Researcher: The target is a DUF5615 domain-containing protein from Halobacteriales.

Target sequence: MERLSLLVDEHVPRVFTGALRSTGFDVTTAQERYGQESVDSSILDDCAETGTVVLTNDRDFVRMANERDHAGVVMYTDRRFRLDDPTNAAGALVEMNRYYSKDGMANTVEWLDNWR

Starting binder: QDLKDASIKPVEEDLANVFVPLEGSNIEAVVAIEQTKDGELELLSISGKNINGGYYDPKKDVDKEEAKKKGEEIFEKLKKLDLTLKEVIKLLQ

Structure prediction before any mutation:
């Protein structure tokens, strides 16, 4: 099964990004792709064109997702989930990917905490 | 009635997810609810979650639309109670 392509915002810690890459996800950071001057709506629209899921802790992505087509938004909550156990957090995404293909993520908002 | 079957998971002080089973389905509605500075509840999102870890295909799964409809009904019921988020958490736990 093909791994999801993920765009992570700069709030995602590098240990989490590293764990995701180690499990086989195609991960790009917003900083690497867009630099510091990116606009959140442009990011979501670009990800829609490339079939890229946005992984974020920013509720504004969810609010924008309610109003436009997108390739998927996965919300994570802070500190305890991502800081305590990056491998377990990456495992939650692996579990989610067993149920969602790229097409299945289209116009979907998921909550990573619901997959642990 | 519907509230009796609902459960809740706090996410942050001003955010919680309410889980509502869809009768006859292995999907439950996941209703994300925020509390504003003024103490009002706002609907952030509605999604579906597979109850038993089965597969679902969003292109073929009409339960996703039922999850949205059910989630909106539940949010309206909760909003009419005029409760704070902490009070909603206590009600559904």
């Amino acid at each position: 099964m093909e791994r999801l392509s993920l765009l992570v915002d700069e709030h995602v810690p590098r240990v989490f990004t590293g764990a995701l890459r180690s499990t086989g996800f195609d991960v790009t950071t917003a900083q690497e792709r867009y630099g510091q001057e990116s606009v959140d709506s442009s990011i979501l629209d670009d990800c829609a064109e490339t079939g890229t899921v946005v992984l974020t802790n920013d509720r504004d992505f969810v609010r924008m997702a309610n109003e436009r087509d997108h390739a998927g938004v996965v919300m994570y909550t802070d500190r305890r989930f991502r800081l305590d156990d990056p491998t377990n957090a990456a495992g939650a995404l692996v579990e989610m990917n067993r149920y969602y293909s790229k097409d299945g993520m289209a116009n979907t908002v998921e909550w990573l905490d619901n997959w642990r | 009635q519907d509230l009796k079957d609902a459960s809740i998971k706090p996410v942050e002080e001003d955010l919680a997810n309410v889980f509502v089973p869809l009768e006859g389905s292995n999907i439950e509605a996941v209703v994300a609810i925020e509390q504003t500075k003024d103490g009002e509840l706002e609907l952030l999102s509605i999604s579906g979650k597979n109850i038993n870890g089965g597969y679902y295909d969003p292109k073929k799964d009409v339960d996703k639309e039922e999850a949205k409809k059910k989630g909106e009904e539940i949010f309206e019921k909760l909003k009419k109670l005029d409760l704070t988020l902490k009070e909603v958490i206590k009600l559904l736990q």

Modeller: All structures and binding effects here are predictions from modelled interfaces, not measurements.

Researcher: The binder's loop residue P58 rests against the target's Y100 and G104. Is a gain, a loss or no change predicted from P58W?

Modeller: Essentially no change, so P58 stays. Tryptophan keeps the Y100 contact but leaves G104, whose backbone now hydrogen-bonds to the binder's K64. The larger ring seems to find no extra surface to cover.

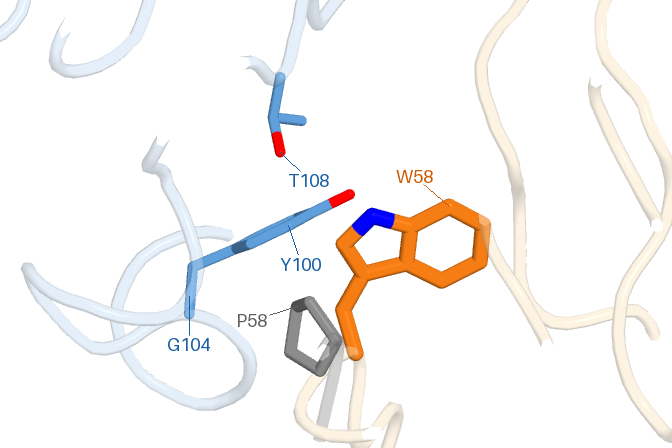
P58W near the target's Y100, G104 and T108, with the old side chain gray, the new one orange and target residues blue. The close-ups each come from a single predicted structure, whose polar contacts are dashed; a bond that most other predictions lack is treated as absent in the text.

Researcher: G53, in a binder loop, only grazes the target's Y99. Would G53P make predicted binding worse or better?

Modeller: Better, and this becomes the working design. Proline packs against Y99, while the binder's N17, S47 and G48 gain contacts with the target's W111, V109 and Y100, respectively. Proline probably stiffens the loop while offering the tyrosine a nonpolar ring.

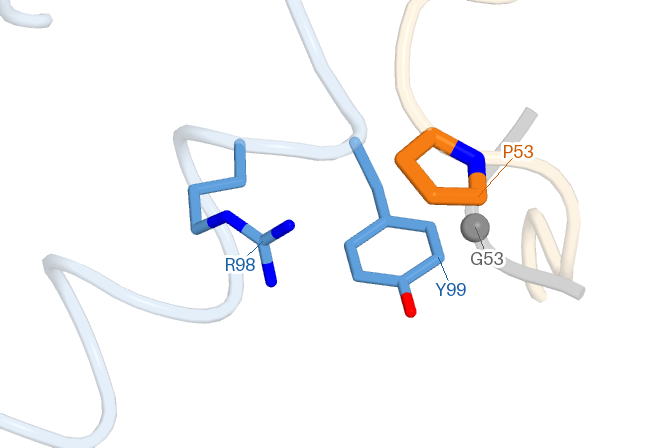
G53P beside the target's R98 and Y99, with the old binder laid onto the new pose.

Researcher: In the binder's strands, V30 skims the target's W111, L44 packs against R59, V62, R63 and W111, S45 lightly touches that patch, and N50 hydrogen-bonds with Y99 and Y100. How would V30L/L44M/S45F/N50V change modelled engagement?

Modeller: It weakens greatly, and the changes are dropped. L30, M44 and F45 all contact W111, but the pose shifts and V50 has no steady partner. Crowding around W111 or losing the asparagine's bonds could be responsible; this design cannot separate them.

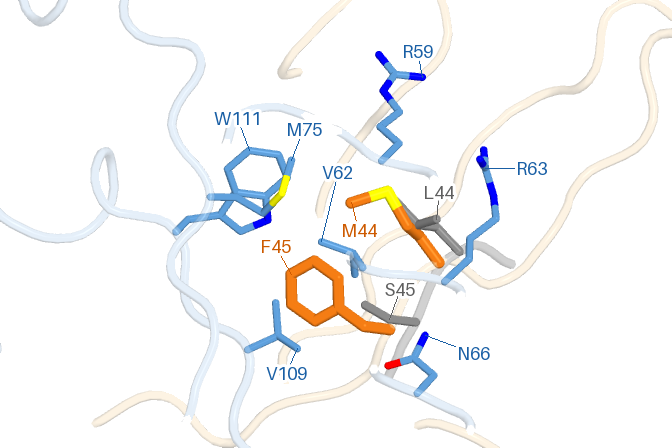
L44M and S45F among the target's R59, V62, R63, N66, M75, V109 and W111.

Researcher: Besides that packing, the binder's L44 makes a backbone hydrogen bond to the target's N66. With L44W alone, is predicted binding tightened or loosened?

Modeller: Much loosened, by the look of it, so leucine stays. The complex no longer settles into a reliable arrangement, leaving no new contacts to interpret. A plausible reason is that the space between the target's helix and W111 fits leucine but cannot take an indole ring.

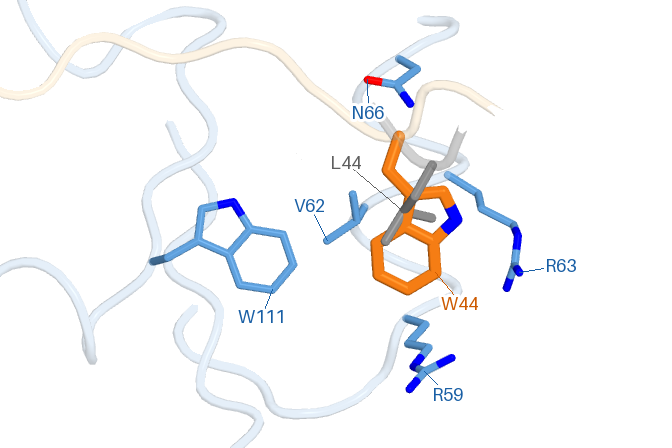
L44W with the target's R59, V62, R63, N66 and W111.

Researcher: The binder's K9 hydrogen-bonds to the target's D113 backbone, V11 brushes T77, E34 forms salt bridges with R59 and R63, and N50 bonds with Y99 and Y100. Is K9E/V11T/E34F/N50D bad news for predicted binding?

Modeller: Yes, it suffers badly, and none of this is kept. The placement is too uncertain to read contacts from. Phenylalanine cannot replace an acid's pairing with two arginines, and aspartate lacks asparagine's side-chain hydrogen-bond donor, but no single change can be blamed.

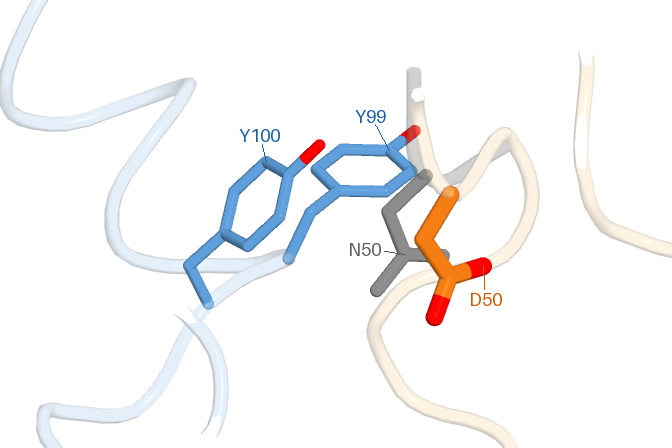
N50D near the target's Y99 and Y100, with the variant laid onto the earlier design's pose.

Researcher: On the binder's fourth strand, K49 lies against the target's W115, and N50 both packs and bonds with Y99 and Y100. Suppose K49F/N50F were present. Would you expect a poorer binder?

Modeller: Yes, a poorer one, so both are dropped. F49 covers N114 and W115, and F50 still touches both tyrosines, but the hydrogen bonds at position 50 vanish, as does one from the binder's K64 to the target's A106. Aromatic packing apparently fails to repay those losses.

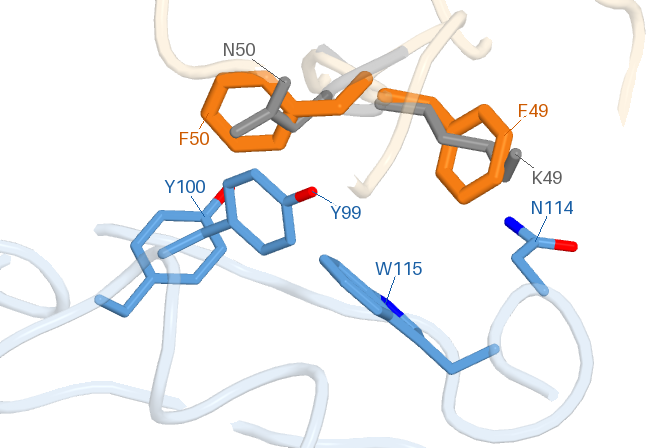
N50F and K49F with the target's Y99, Y100, N114 and W115, the old binder laid onto the new pose.

Researcher: N17, on the binder's second strand, leans on the target's W111. Gain, loss or no change from N17H?

Modeller: A predicted gain, and it joins the working design. Histidine keeps the W111 contact and hydrogen-bonds to N114, so a polar ring seems to suit this spot. The pose also shifts: the binder's S45 engages V109 and W111, while its K9 and S47 lose hydrogen bonds. The benefit may therefore extend beyond the histidine itself.

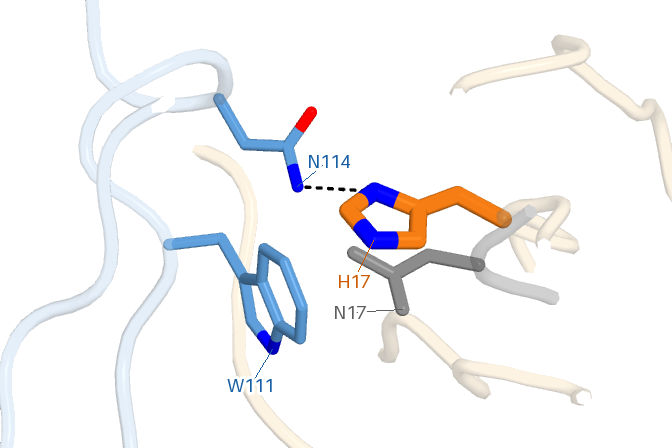
N17H beside the target's W111 and N114.

Researcher: The binder's K9 now has no lasting contact, and G48 uses its backbone to bond with the target's E110 and W115. Hypothetically, would K9E/G48R make binding worse or better?

Modeller: Better in the prediction, and both carry forward. R48 preserves those backbone bonds and adds packing and a hydrogen bond with Y100, while the binder's D61 gains packing against Y99. E9 finds no steady partner, so arginine's long reach is the likelier explanation, though neither change is isolated.

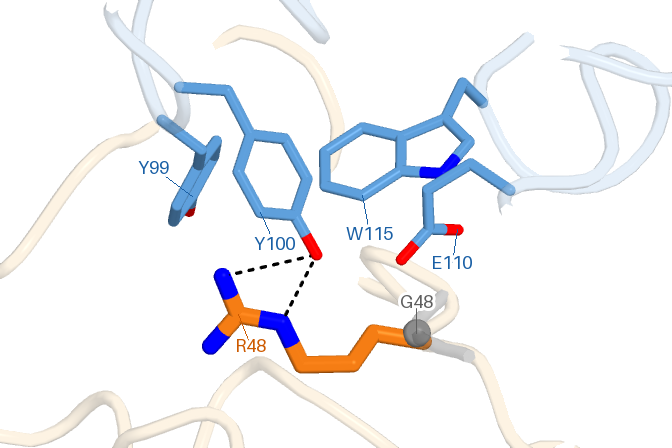
G48R with the target's Y99, Y100, E110 and W115.

Researcher: The binder's loop residue Y55 makes only glancing contact with the target's Y99. How would Y55E change modelled engagement?

Modeller: It leaves engagement about the same and is not adopted here. Glutamate is just as peripheral, although a backbone hydrogen bond appears between the binder's N50 and the target's N114. Position 55 probably contributes little through its side chain.

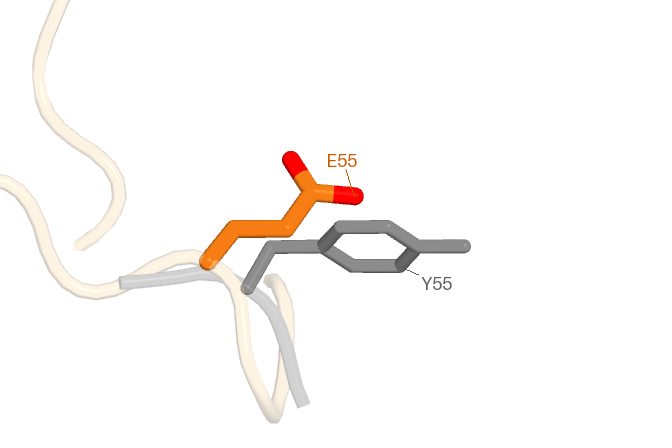
Y55E, with no target residue close enough to be drawn.

Researcher: The binder's H17 and S45 hydrogen-bond to the target's N114 and W111, respectively. K49 packs against N114, and D61 bonds to Y99. With H17M/S45V/K49S/D61F, does predicted binding tighten or loosen?

Modeller: It loosens, and the working design stands. M17, V45 and F61 all pack against the target but give up their predecessors' hydrogen bonds. S49 gains one to the N114 backbone, and the binder's E9 pairs with R80, apparently without compensating. Which replacement costs most is unresolved.

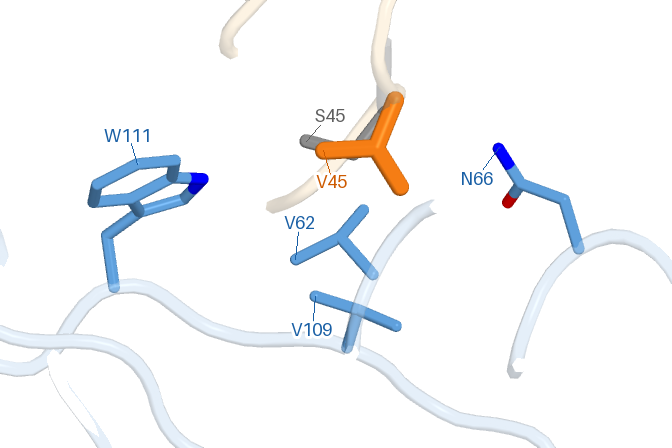
S45V near the target's V62, N66, V109 and W111.

Researcher: The binder's D14 pairs with the target's R59, E34 with R59 and R63, and L15 packs against R59 and W111. R48 bonds with Y100, E110 and W115. Does D14G/L15F/E34Q/R48K spell trouble for modelled binding?

Modeller: Yes, it suffers, so these are left out. G14 loses contact, Q34 offers R59 only a hydrogen bond, and K48 loses the bonds to Y100 and W115. F15 keeps leucine's partners. Removing two acids from an arginine-rich patch is a likely cost, mixed with that of replacing R48.

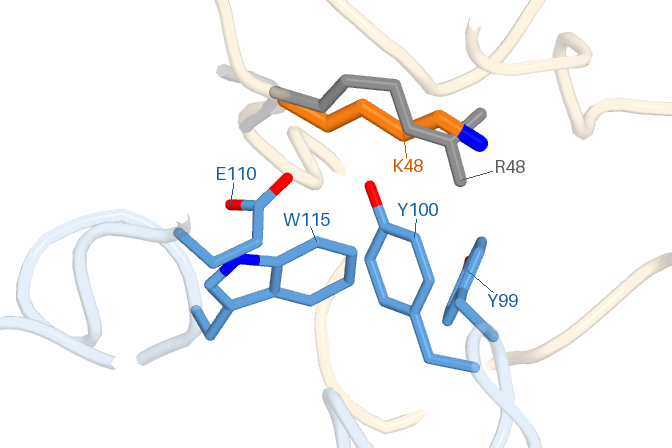
R48K with the target's Y99, Y100, E110 and W115.

Researcher: D82 sits in a binder loop with no regular target contact. With D82G, would you expect a poorer binder?

Modeller: No, about as good as before, and D82 is retained. Glycine makes no steady contact either. The binder's I27 and N50 pick up contacts with the target's W115 and N114, with no clear benefit. This position seems too remote to matter much.

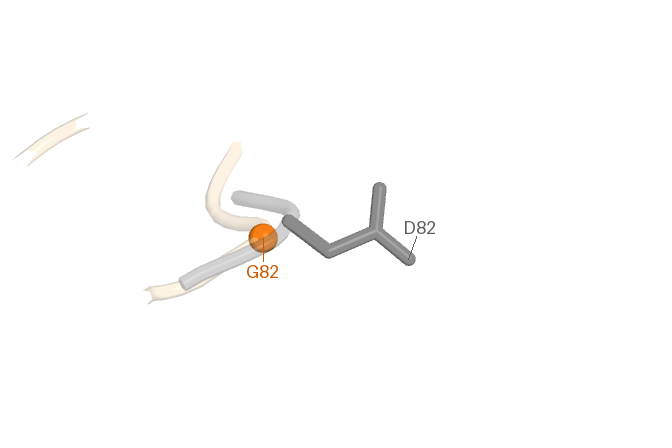
D82G, with no target residue near enough to be drawn.

Researcher: The binder's E12 forms a salt bridge with the target's R59, and S47 sits against E110. Gain, loss or no change from E12D/S47T?

Modeller: A large predicted loss, so neither is kept. D12 maintains the salt bridge, and T47 touches V109, E110 and W111. However, the binder's R48 loses its backbone bonds to E110 and W115, and S45 leaves V109. Threonine's extra methyl may push the strand out of place, though the shorter acid could also contribute.

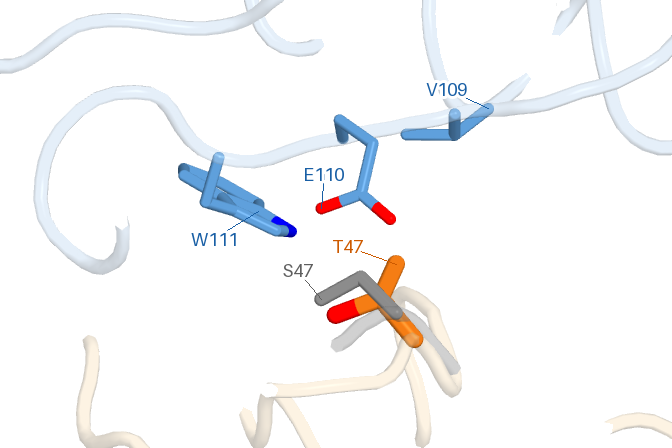
S47T against the target's V109, E110 and W111.

Researcher: In the binder's loop, Y55 grazes the target's Y99, D61 packs and bonds with it, and K60 and V62 have no stable partners. Would Y55E/K60I/D61I/V62I make predicted binding worse or better?

Modeller: Better, and all four enter the working design. I60 packs against Y99, and I62 against Y99 and Y100. I61 loses contact and E55 remains marginal. The binder's R48 also gains a salt bridge to E110 and a bond to the V109 backbone. Covering the tyrosines with nonpolar side chains plausibly helps. Y55E was neutral alone, but the isoleucines' contributions cannot be separated.

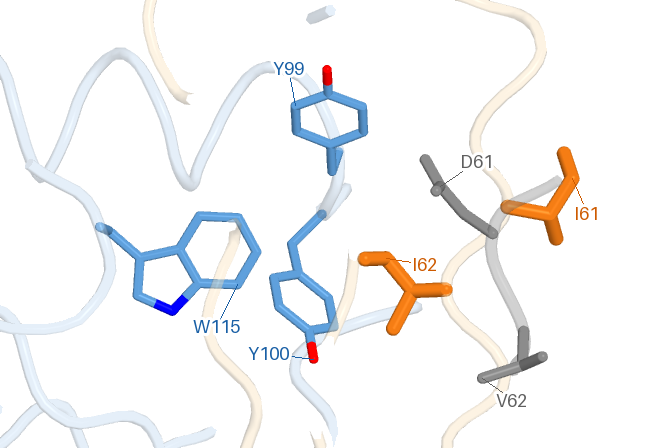
V62I and D61I near the target's Y99, Y100 and W115, with the old binder laid onto the new pose.

Researcher: F19, on the binder's second strand, just brushes the target's N114. How would F19H change modelled engagement?

Modeller: It is essentially unchanged, and F19 stays. Histidine is equally distant from N114. The binder's H17 loses its hydrogen bond to that residue without an evident penalty, suggesting that this bond alone does not explain the earlier gain from N17H.

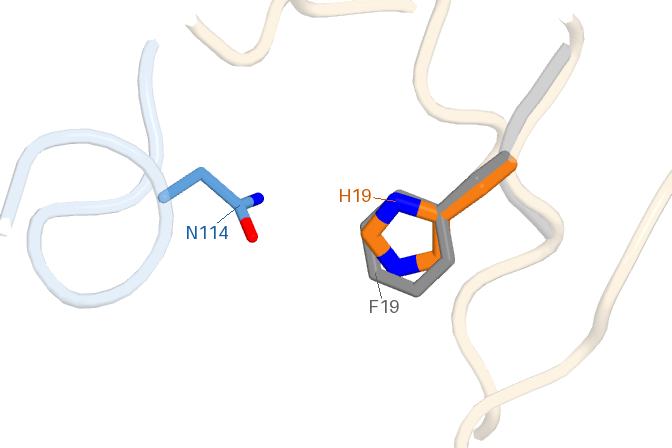
F19H near the target's N114.

Researcher: The binder's I60 rests on the target's Y99. Does I60T tighten or loosen predicted binding?

Modeller: Seemingly neither, so I60 remains. Threonine still packs against Y99. The binder's V11 gains contact with T77, while P53 and G54 lose contacts with E95 and R98. A smaller, more polar branched residue seems sufficient here.

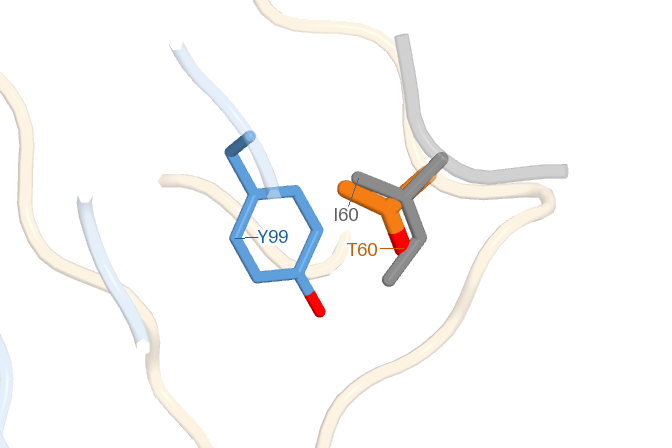
I60T beside the target's Y99.

Researcher: The binder's V11 skims the target's T77 and R79. L15 and L44 both pack against R59 and W111, and S45 bonds to W111. Is V11E/L15N/L44Q/S45D bad news in the model?

Modeller: Yes, predicted binding falls sharply, and the set is dropped. N15 leaves W111, Q44 hardly contacts the target, and the binder's D14 and E34 lose their salt bridges to R59. D45 still bonds to W111, while E11 pairs with R80 but approaches the like-charged D113. Losing both leucines probably undermines the nonpolar centre that positions the surrounding polar contacts.

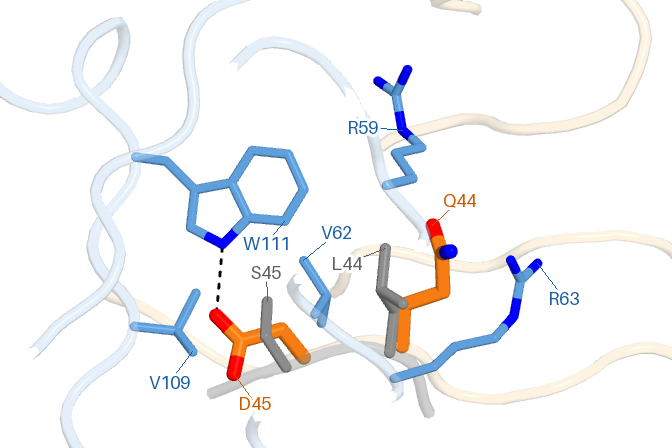
L44Q and S45D with the target's R59, V62, R63, V109 and W111.

Researcher: The binder's L15 packs against the target's R59 and W111, S47 against E110, and K49 against N114. G54's backbone bonds with E95 and R98. Suppose L15W/S47I/K49S/G54E were present. Would you expect a poorer binder?

Modeller: Yes, a far poorer one, and it is not kept. W15 retains leucine's partners, but the pose shifts: I47 moves to W111, S49 scarcely reaches N114, and E54 loses steady contact. The binder's A32 also leaves W111. Crowding there, or losing glycine's backbone freedom, could explain it.

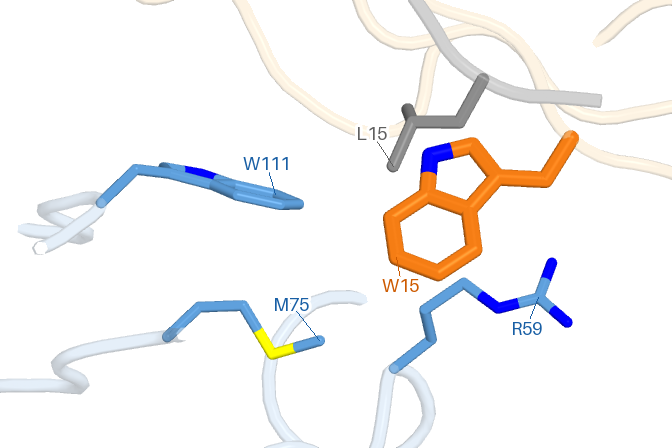
L15W with the target's R59, M75 and W111.

Researcher: Which design comes out best overall?

Modeller: The one carrying K9E/N17H/G48R/G53P/Y55E/K60I/D61I/V62I. It is predicted to bind far better than the start, with a confidently modelled interface.

Final binder: QDLKDASIEPVEEDLAHVFVPLEGSNIEAVVAIEQTKDGELELLSISRKNINPGEYDPKIIIDKEEAKKKGEEIFEKLKKLDLTLKEVIKLLQ

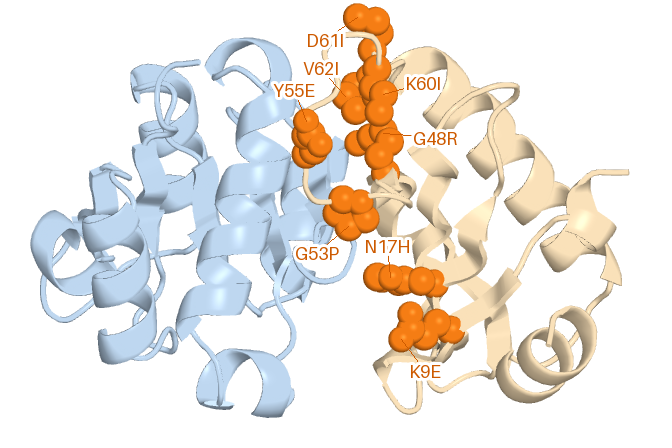
The final complex, with the target pale blue, the binder pale orange and side chains that differ from the start as orange spheres.

Researcher: What does this target want from a binder?

Modeller: The predictions favor moderate-sized nonpolar residues around the target's W111, supplied by the binder's L15, A32 and L44, with histidine at 17 alongside. They favor acids at binder positions 14 and 34, facing the target's R59 and, for 34, R63.

Along the binder's fourth strand, they favor small serines at 45 and 47, an arginine at 48 reaching the target's Y100 and E110, and a hydrogen-bonding asparagine at 50. In the following loop, proline at 53 and glycine at 54 meet the target's helix around E95, while branched residues at 60 and 62 cover Y99 and Y100.

The clearest thing to avoid is tryptophan at binder position 44. Designs with polar replacements for the leucines, branching at 47, neutralized acids or a substitute for N50 also fare worse in prediction, but that evidence comes from combined changes. Binder positions 19, 55, 58 and 82 tolerate the replacements tried, without a predicted gain from any of them alone.